# Design review: a minibinder against RsmD

The binder covers a patch of loops and helices on the bacterial 16S rRNA methyltransferase RsmD, where a tyrosine and several glycines lie beside a stretch of acidic and hydrophobic side chains. It is a helical protein of 68 residues. Every structure and effect on binding described here is computed, not measured.

Target sequence: MRVISGYLSGRKLFFSGKKKDLRATKDVVREAIFDSLREWIVDKKVLEIFAGTGALGIEAVSHGAKEVVFIEEKREAVNYIKQNIEQLGISEVCSVKRGKVEQAIAEFSNQGFDLVIADPPYNYSSGRILKILKDILELQILDNDGIIVLEHSKKNRVPEVSGLTVYKEKVYGKSVVSYIRRESVQQA

Starting binder: MSRARRRLLRRGTLAERRLYMLLEVFFRIVSRINRSREPDPKDVVAAQKIFRLILKTMRKVERERAAQ

Predicted starting complex, target first:
């Protein structure tokens, strides 16, 4: 796996996975996300939850993100994320938190991230996703002008959360990427 | 995008590569502004912000080169 574009383009990413058949689909989705974000990502504060390989957050750095926080539960994945940020020379702008997303995100209350990227496992229940989205909003993890980018299956719609709205969706085979922002809390 | 530009992005220090990327972004935004009769105010703001980041990154490149 390699960084697709930006100033780290072509740099190799190490990972423990043996899911080579999923790599091409993830490359398409990753490219599409950052094509959609374009230069908006420059100097932005990013949180990647369910980080896995960390490829999305690392791509954000390559496009000029100011800093990226990775949350990942699995020790092996955390170790690969740390190895990759070290070998890429980007440790200054990256940090990794090991933990379950539901618990770990509370550490980032009031951080006001510009972008939250999430690619939860296919079998993650909609109730758990709902709680995470509510916490992102209610704990002020997301900046008022921030966005959430959530990858999910066609069959699993984004749960409805008061205060958040899906303003754009893009379909990539069986996967959907939903772009989510705060609803106006004023008389708009 | 040219093969020479891609090679430049791979050969420099991180600060140099970031500088080249910021320059590419800057010129893309400026080109969009110049083609428009009424430029998007967000593009003007973005160009100004990117220019400031370019200057900051240039100073970092200069410091790193002086330390060699």
């Amino acid at each position: 796996m390699r960084v697709i574009s930006g100033y780290l383009s072509g740099r190799k990413l190490f990972f423990s996975g043996k899911k080579k058949d999923l790599r091409a689909t993830k490359d398409v989705v990753r490219e599409a996300i950052f094509d959609s974000l374009r230069e908006w990502i420059v100097d932005k504060k990013v949180l990647e939850i369910f980080a896995g390989t960390g490829a999305l957050g690392i791509e954000a750095v390559s496009h000029g993100a100011k800093e990226v926080v990775f949350i990942e539960e699995k020790r092996e994945a955390v170790n690969y994320i740390k190895q990759n940020i070290e070998q890429l020379g980007i440790s200054e702008v990256c940090s990794v938190k090991r933990g379950k997303v539901e618990q770990a995100i509370a550490e980032f209350s009031n951080q006001g991230f510009d972008l939250v990227i999430a690619d939860p496992p296919y079998n993650y229940s909609s109730g758990r996703i709902l709680k995470i989205l509510k916490d992102i909003l209610e704990l002020q993890i997301l900046d008022n002008d921030g966005i959430i980018v959530l990858e999910h299956s066609k069959k699993n719609r984004v749960p409805e959360v008061s205060g958040l709205t899906v303003y754009k969706e893009k379909v990539y085979g069986k996967s959907v990427v939903s772009y989510i922002r705060r609803e106006s809390v004023q008389q708009a | 995008m040219s093969r020479a530009r891609r090679r430049l992005l791979r050969r420099g220090t991180l600060a140099e590569r970031r500088l080249y990327m910021l320059l590419e972004v800057f010129f893309r935004i400026v080109s969009r502004i110049n083609r428009s009769r009424e430029p998007d105010p967000k593009d003007v703001v973005a160009a100004q912000k990117i220019f400031r980041l370019i200057l900051k990154t240039m100073r970092k490149v200069e410091r790193e080169r002086a330390a060699q």

At the start, binder helix 2 gathers L14, R17, R18 and M21 around target Y7, and sets V25, I29 and R32 against target E39. From binder helix 3, I50 meets target V42, while K49 and L53 meet target D43. Each design is made from and compared with the template, meaning the best binder so far.

## 1. L22M+L53H

For the binder carrying L22M+L53H, the predicted association with the target is strongly disfavored relative to the template. On binder helix 2, M22 rests against target V42, which leucine only grazes. On helix 3, H53 keeps the contact with target D43 and adds a hydrogen bond to it. Elsewhere, binder R17 moves its hydrogen bond from the backbone of target Y7 to that of L88. The local gains do not explain so large a loss, and the template stays.

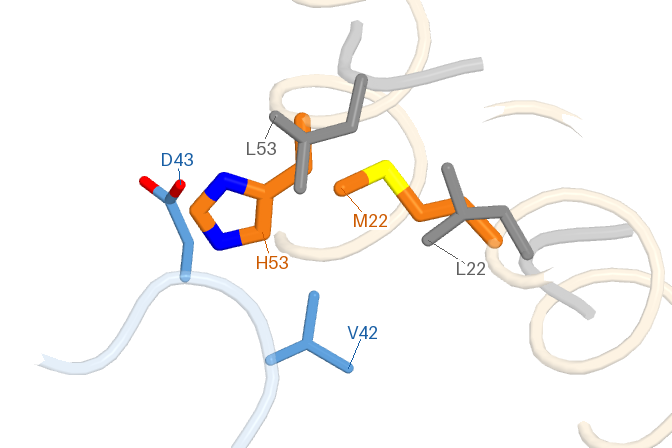
L22M+L53H beside target V42 and D43, with old side chains in gray, new ones in orange and target residues in blue. Each close-up shows one of several predicted models, with close polar atoms joined by dashes; a bond that most other predictions lack is treated as absent in the text.

## 2. R10H+L14K

The R10H+L14K variant is predicted to bind far worse. In the template, R10 on helix 1 only brushes target S9 and G10, while L14 on helix 2 lies against target Y7 and G89. The variant cannot be placed reliably on the target. A charge in place of the packed leucine is a plausible cause, though the two changes are not separated. Neither is kept.

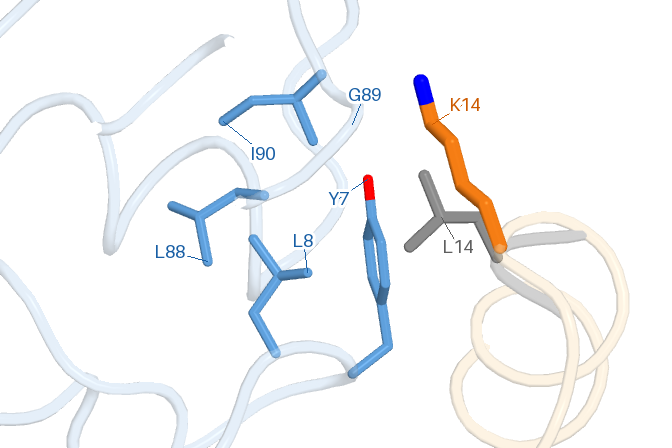
L14K laid onto the template's pose, near target Y7, L88, G89 and I90.

## 3. L14F+R18M

L14F+R18M is expected to weaken the complex with the target. Binder F14 leaves target Y7 and G89 for the hydrophobic I90 and V93. Binder M18 stays on target Y7, as arginine does, and also reaches G64, while binder R17 trades its hydrogen bond to the Y7 backbone for one to G89. The new packing may not repay a looser hold on the tyrosine, and both changes are dropped.

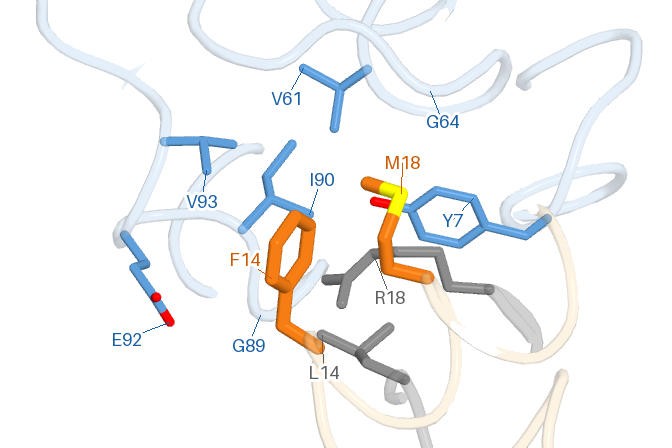
L14F+R18M with target Y7, G64, G89, I90 and V93.

## 4. L22V+R32L

Applied to this binder, L22V+R32L is predicted to be highly detrimental to binding. In the template's helix 2, L22 hardly reaches target V42, whereas R32 forms a salt bridge with target E39. No dependable pose emerges for the variant. Leucine cannot pair with a carboxylate, so the missing bridge is a likely cost, although valine's poorer fit to a helix could contribute. The template is unchanged.

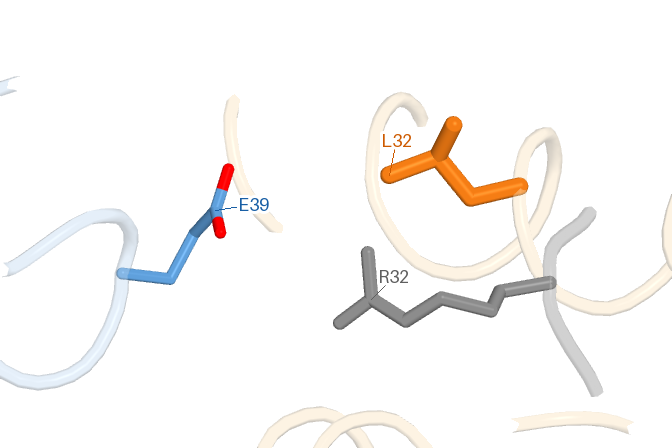
R32L beside target E39.

## 5. K49R+M58A

If K49R+M58A is applied, predicted binding stays about flat. On binder helix 3, R49 reproduces lysine's packing and salt bridge with target D43, and position 58 has no lasting target contact as either methionine or alanine. Binder K60 gains a salt bridge to target E92 without a clear net benefit. Either positive side chain seems to serve at position 49, but the pair is not adopted.

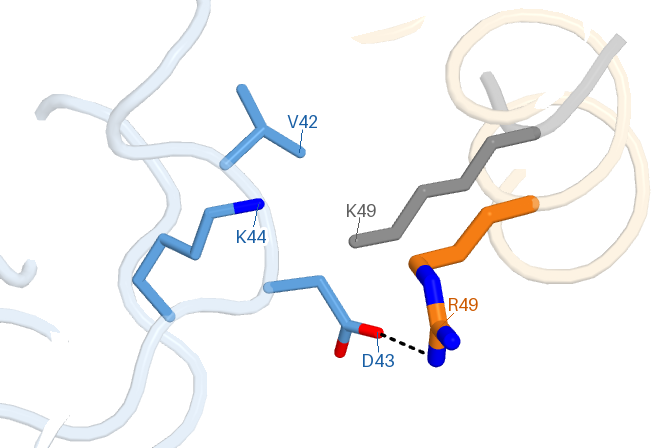
K49R with target V42, D43 and K44.

## 6. I29H+L53Q

With I29H+L53Q, the modelled association is disfavored relative to the template. Binder I29 leans on target E39, and histidine nearly loses that contact. Binder Q53 stays against target D43 and adds a hydrogen bond. As in design 1, a new hydrogen bond from position 53 accompanies a poorer result, though here the lost packing at 29 could be responsible. Neither change carries forward.

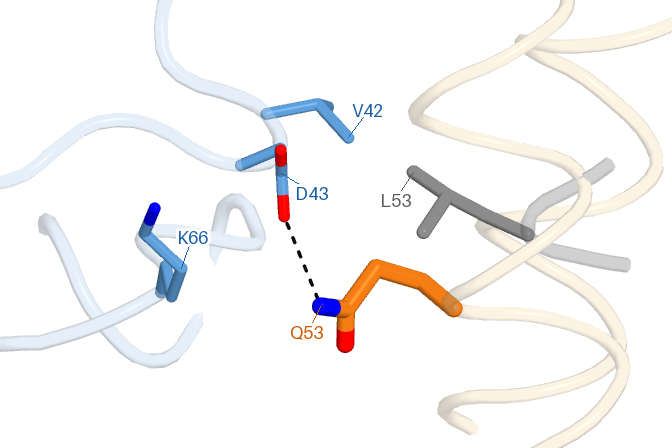
L53Q with target V42, D43 and K66.

## 7. I29R+K49L

The I29R+K49L variant is computed to bind much worse. Arginine might seem a natural partner for target E39, yet binder R29 only skims it, giving up isoleucine's packing without forming a salt bridge. Binder L49 loses lysine's bridge to target D43 and most of the contact. Loosening the hold on both acidic residues probably accounts for the loss, and the template stands.

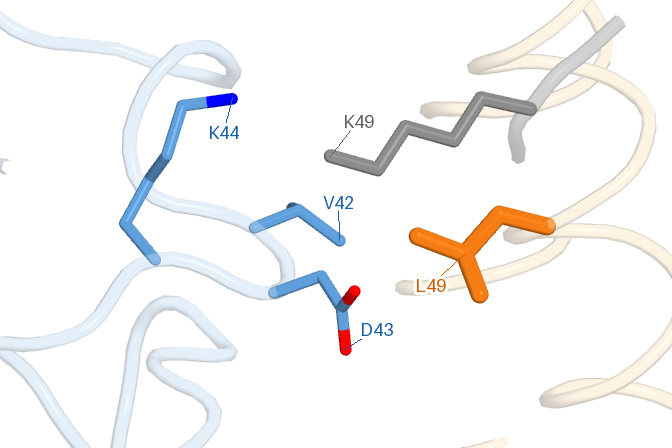
K49L with target V42, D43 and K44.

## 8. I29H+L53Y

I29H+L53Y is expected to weaken the complex severely. Rings replace the binder's aliphatic side chains facing target E39 and D43, and the variant has no trustworthy pose from which to read contacts. Together with the earlier designs, this suggests that isoleucine and leucine fit these sites better than the more polar replacements, though neither position is changed alone. Both residues are retained.

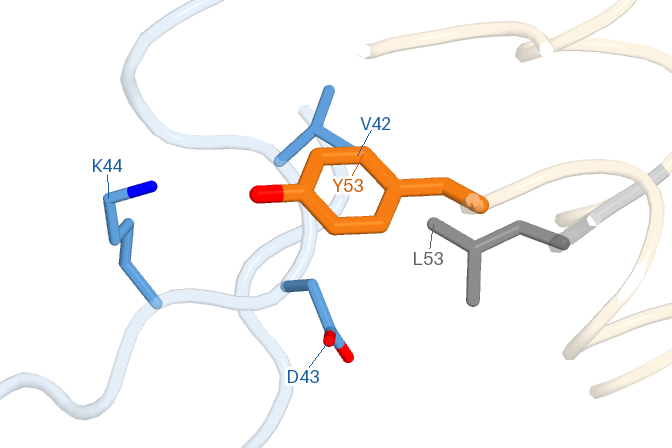
L53Y with target V42, D43 and K44.

## 9. L14Y+R18M

L14Y+R18M is predicted to be very detrimental to binding the target. Binder L14 and R18 both touch target Y7 in the template, but the variant's placement is too uncertain to describe. It differs from design 3 only by a hydroxyl at position 14 and suffers a larger loss. That polar group may be poorly accommodated near target I90 and V93, where the phenylalanine sits. The changes are discarded.

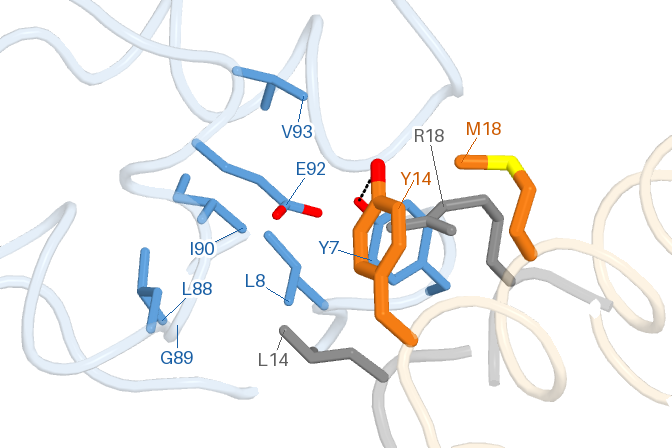
L14Y+R18M with target Y7, G89, I90 and V93.

## 10. M21A+I29E

If the binder takes M21A+I29E, predicted binding drops sharply. Binder M21 lies against target Y7 and H63, and alanine is probably too short to fill that space. Glutamate at binder position 29 would also bring a negative charge next to target E39. Either could hurt, and without a reliable pose both explanations remain inferences. The template stays.

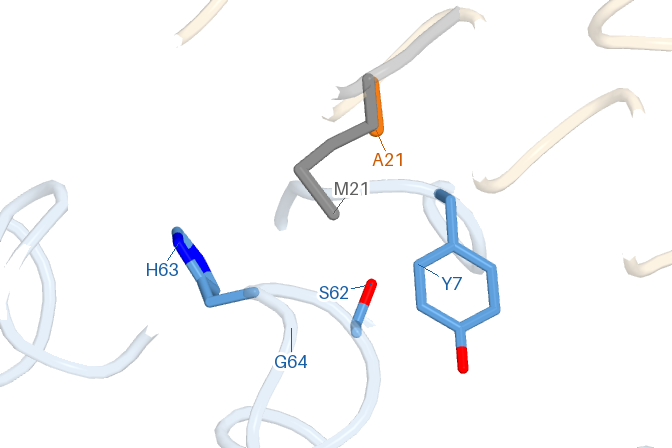
M21A laid onto the template's pose, near target Y7, S62, H63 and G64.

## 11. M21Y+L22K

For the binder carrying M21Y+L22K, the predicted association is favored over the template. Binder Y21 keeps methionine's contacts with target Y7 and H63 and extends to G6 and G64. Glycines leave the backbone accessible, which plausibly suits a broad, flat ring. Binder K22 settles against target V42, which leucine scarcely reaches.

Nearby, binder R18 gains a hydrogen bond to the backbone of target A65, binder L9 meets target Y7, and binder L14 exchanges target G89 for V93. Binder R17 loses its bond to the Y7 backbone. The credit cannot be divided between the two changes, and both enter the new template.

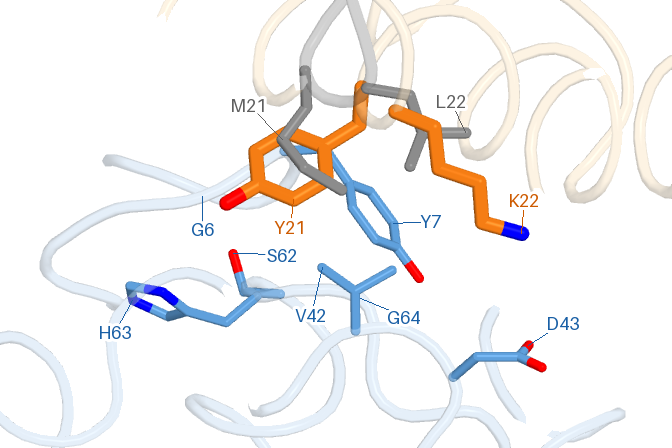
M21Y+L22K with target G6, Y7, V42, H63 and G64.

## 12. L9R+R18D

The L9R+R18D variant is predicted to bind far worse than this template. On binder helix 1, R9 gives up leucine's contact with target Y7 and only brushes S9. Binder D18 still touches target Y7 but lacks arginine's hydrogen bonds to it and to the A65 backbone. The pose shifts, and binder L14 comes off target I90 and V93. Aspartate is short and cannot donate hydrogen bonds as arginine does, which may explain part of the disruption. Neither change is kept.

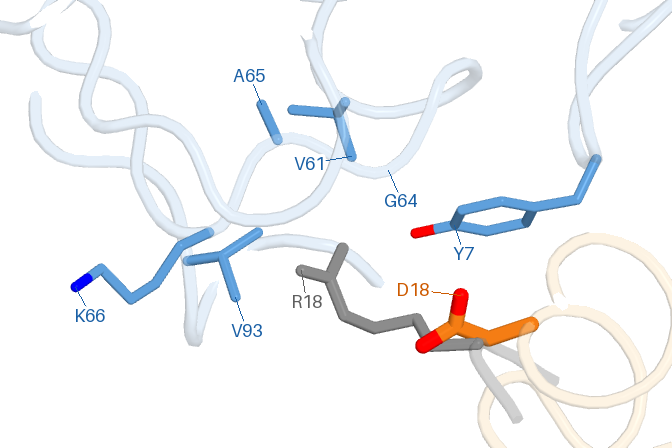
R18D with target Y7, G64, A65 and K66.

## 13. L9F+A46M

L9F+A46M is expected to strengthen the complex. Binder F9 keeps the contact with target Y7, now offering an aromatic surface. On helix 3, where A46 makes no consistent target contact, M46 reaches target E39 and W40. A long, flexible, nonpolar side chain suits a tryptophan ring and the carbon stem of a glutamate. Either change or both may supply the gain, and the pair joins the template.

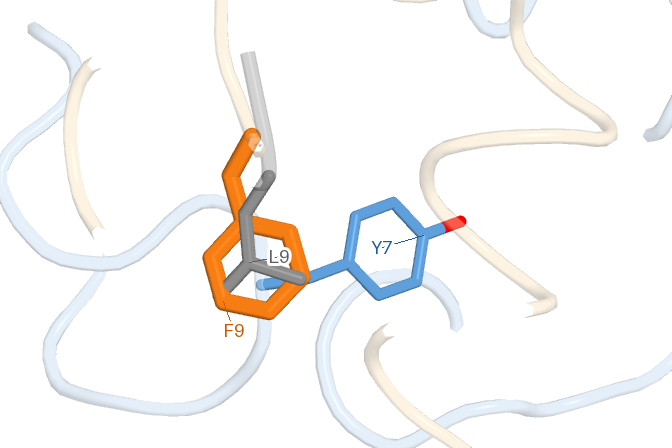
L9F beside target Y7.

## 14. R10Q+R32Q

Applied to this template, R10Q+R32Q is predicted to be detrimental to binding. Each binder arginine sits near a like charge, R10 by target R11 and R32 by target R38, so neutral replacements could ease repulsion. However, Q10 loses the packing against target R11, and Q32 loses the salt bridge to target E39 and merely grazes R38. Binder V25 also slips off target V42. These contacts appear to outweigh any relief, so the arginines stay.

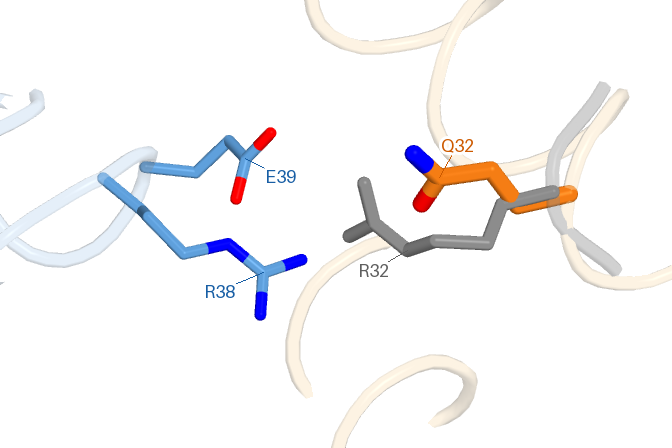
R32Q with target R38 and E39.

## 15. R5K+V25M

If R5K+V25M is applied, computed binding goes down. Binder R5 on helix 1 has only a glancing contact with target G6, and lysine has no steady one. Binder V25 spans target E39 and V42, while the longer methionine retains E39 alone. A poorer fit at position 25 is the likelier cause, though it is not isolated. The template is retained.

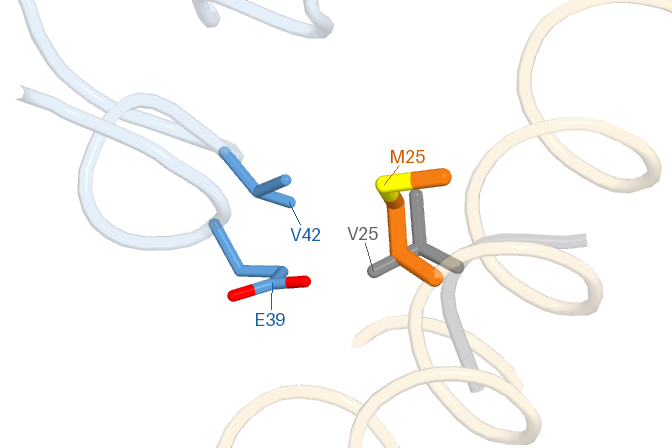
V25M with target E39 and V42.

## 16. L14W+K60N

With L14W+K60N, the predicted association is heavily disfavored relative to the template. Binder W14 keeps target I90 and V93 and adds E92, but leaves Y7. Binder R18 also loses its packing and hydrogen bond with that tyrosine, suggesting that the bulky ring disturbs the cluster. On helix 3, N60 forfeits lysine's salt bridge to target E92. New bridges from binder K22 to target D43 and from binder D43 to target R38 do not compensate, and both changes are dropped.

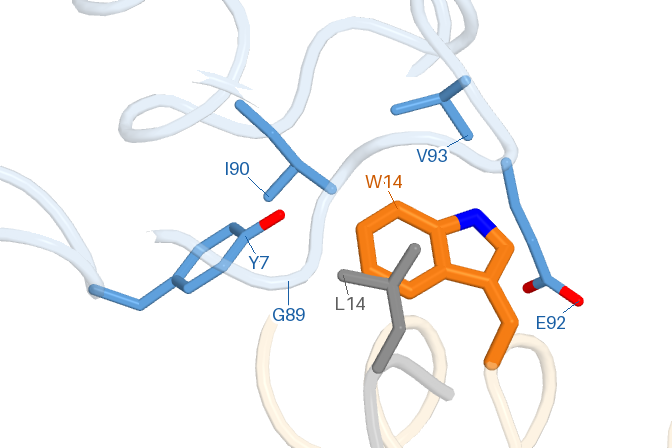
L14W with target Y7, I90, E92 and V93.

## The resulting binder and the target's preferences

The best binder is design 13, which carries L9F+M21Y+L22K+A46M. It is predicted to bind far better than the starting binder, with a confidently modelled interface.

Final sequence: MSRARRRLFRRGTLAERRLYYKLEVFFRIVSRINRSREPDPKDVVMAQKIFRLILKTMRKVERERAAQ

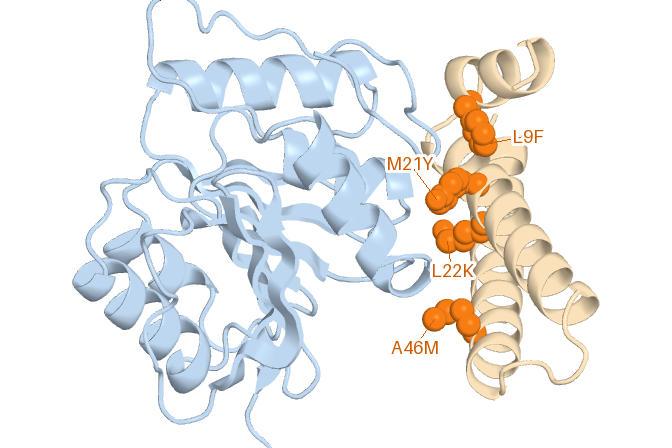
The whole final complex, with the target in pale blue, the binder in pale orange and side chains that differ from the start as orange spheres.

The predictions favor a binder that surrounds target Y7. That means a hydrophobic residue such as phenylalanine at binder position 9, leucine at 14 to span target Y7, I90 and V93, and tyrosine at 21 to cover the neighboring glycines and H63. Binder R17 and R18 add hydrogen bonds to the target backbone, the former at L88 and G89 and the latter at A65 and K66.

Along target E39 to D43, the predictions favor nonpolar packing from binder V25, I29, M46, I50 and L53, with K22 lying against target V42. Positive side chains complement the acids: binder R28 and R32 pair with target E39, and binder K60 with target E92. Lysine and arginine appear interchangeable at binder position 49.

Because changes come in pairs, cautions about single positions are inferences. The predictions disfavor designs with aromatic or charged residues at binder position 14, replacements for R18 or R32, alanine at 21, methionine at 25, leucine at 49, or more polar residues at 29 and 53. They also argue against giving up packing on target Y7 to gain contacts elsewhere.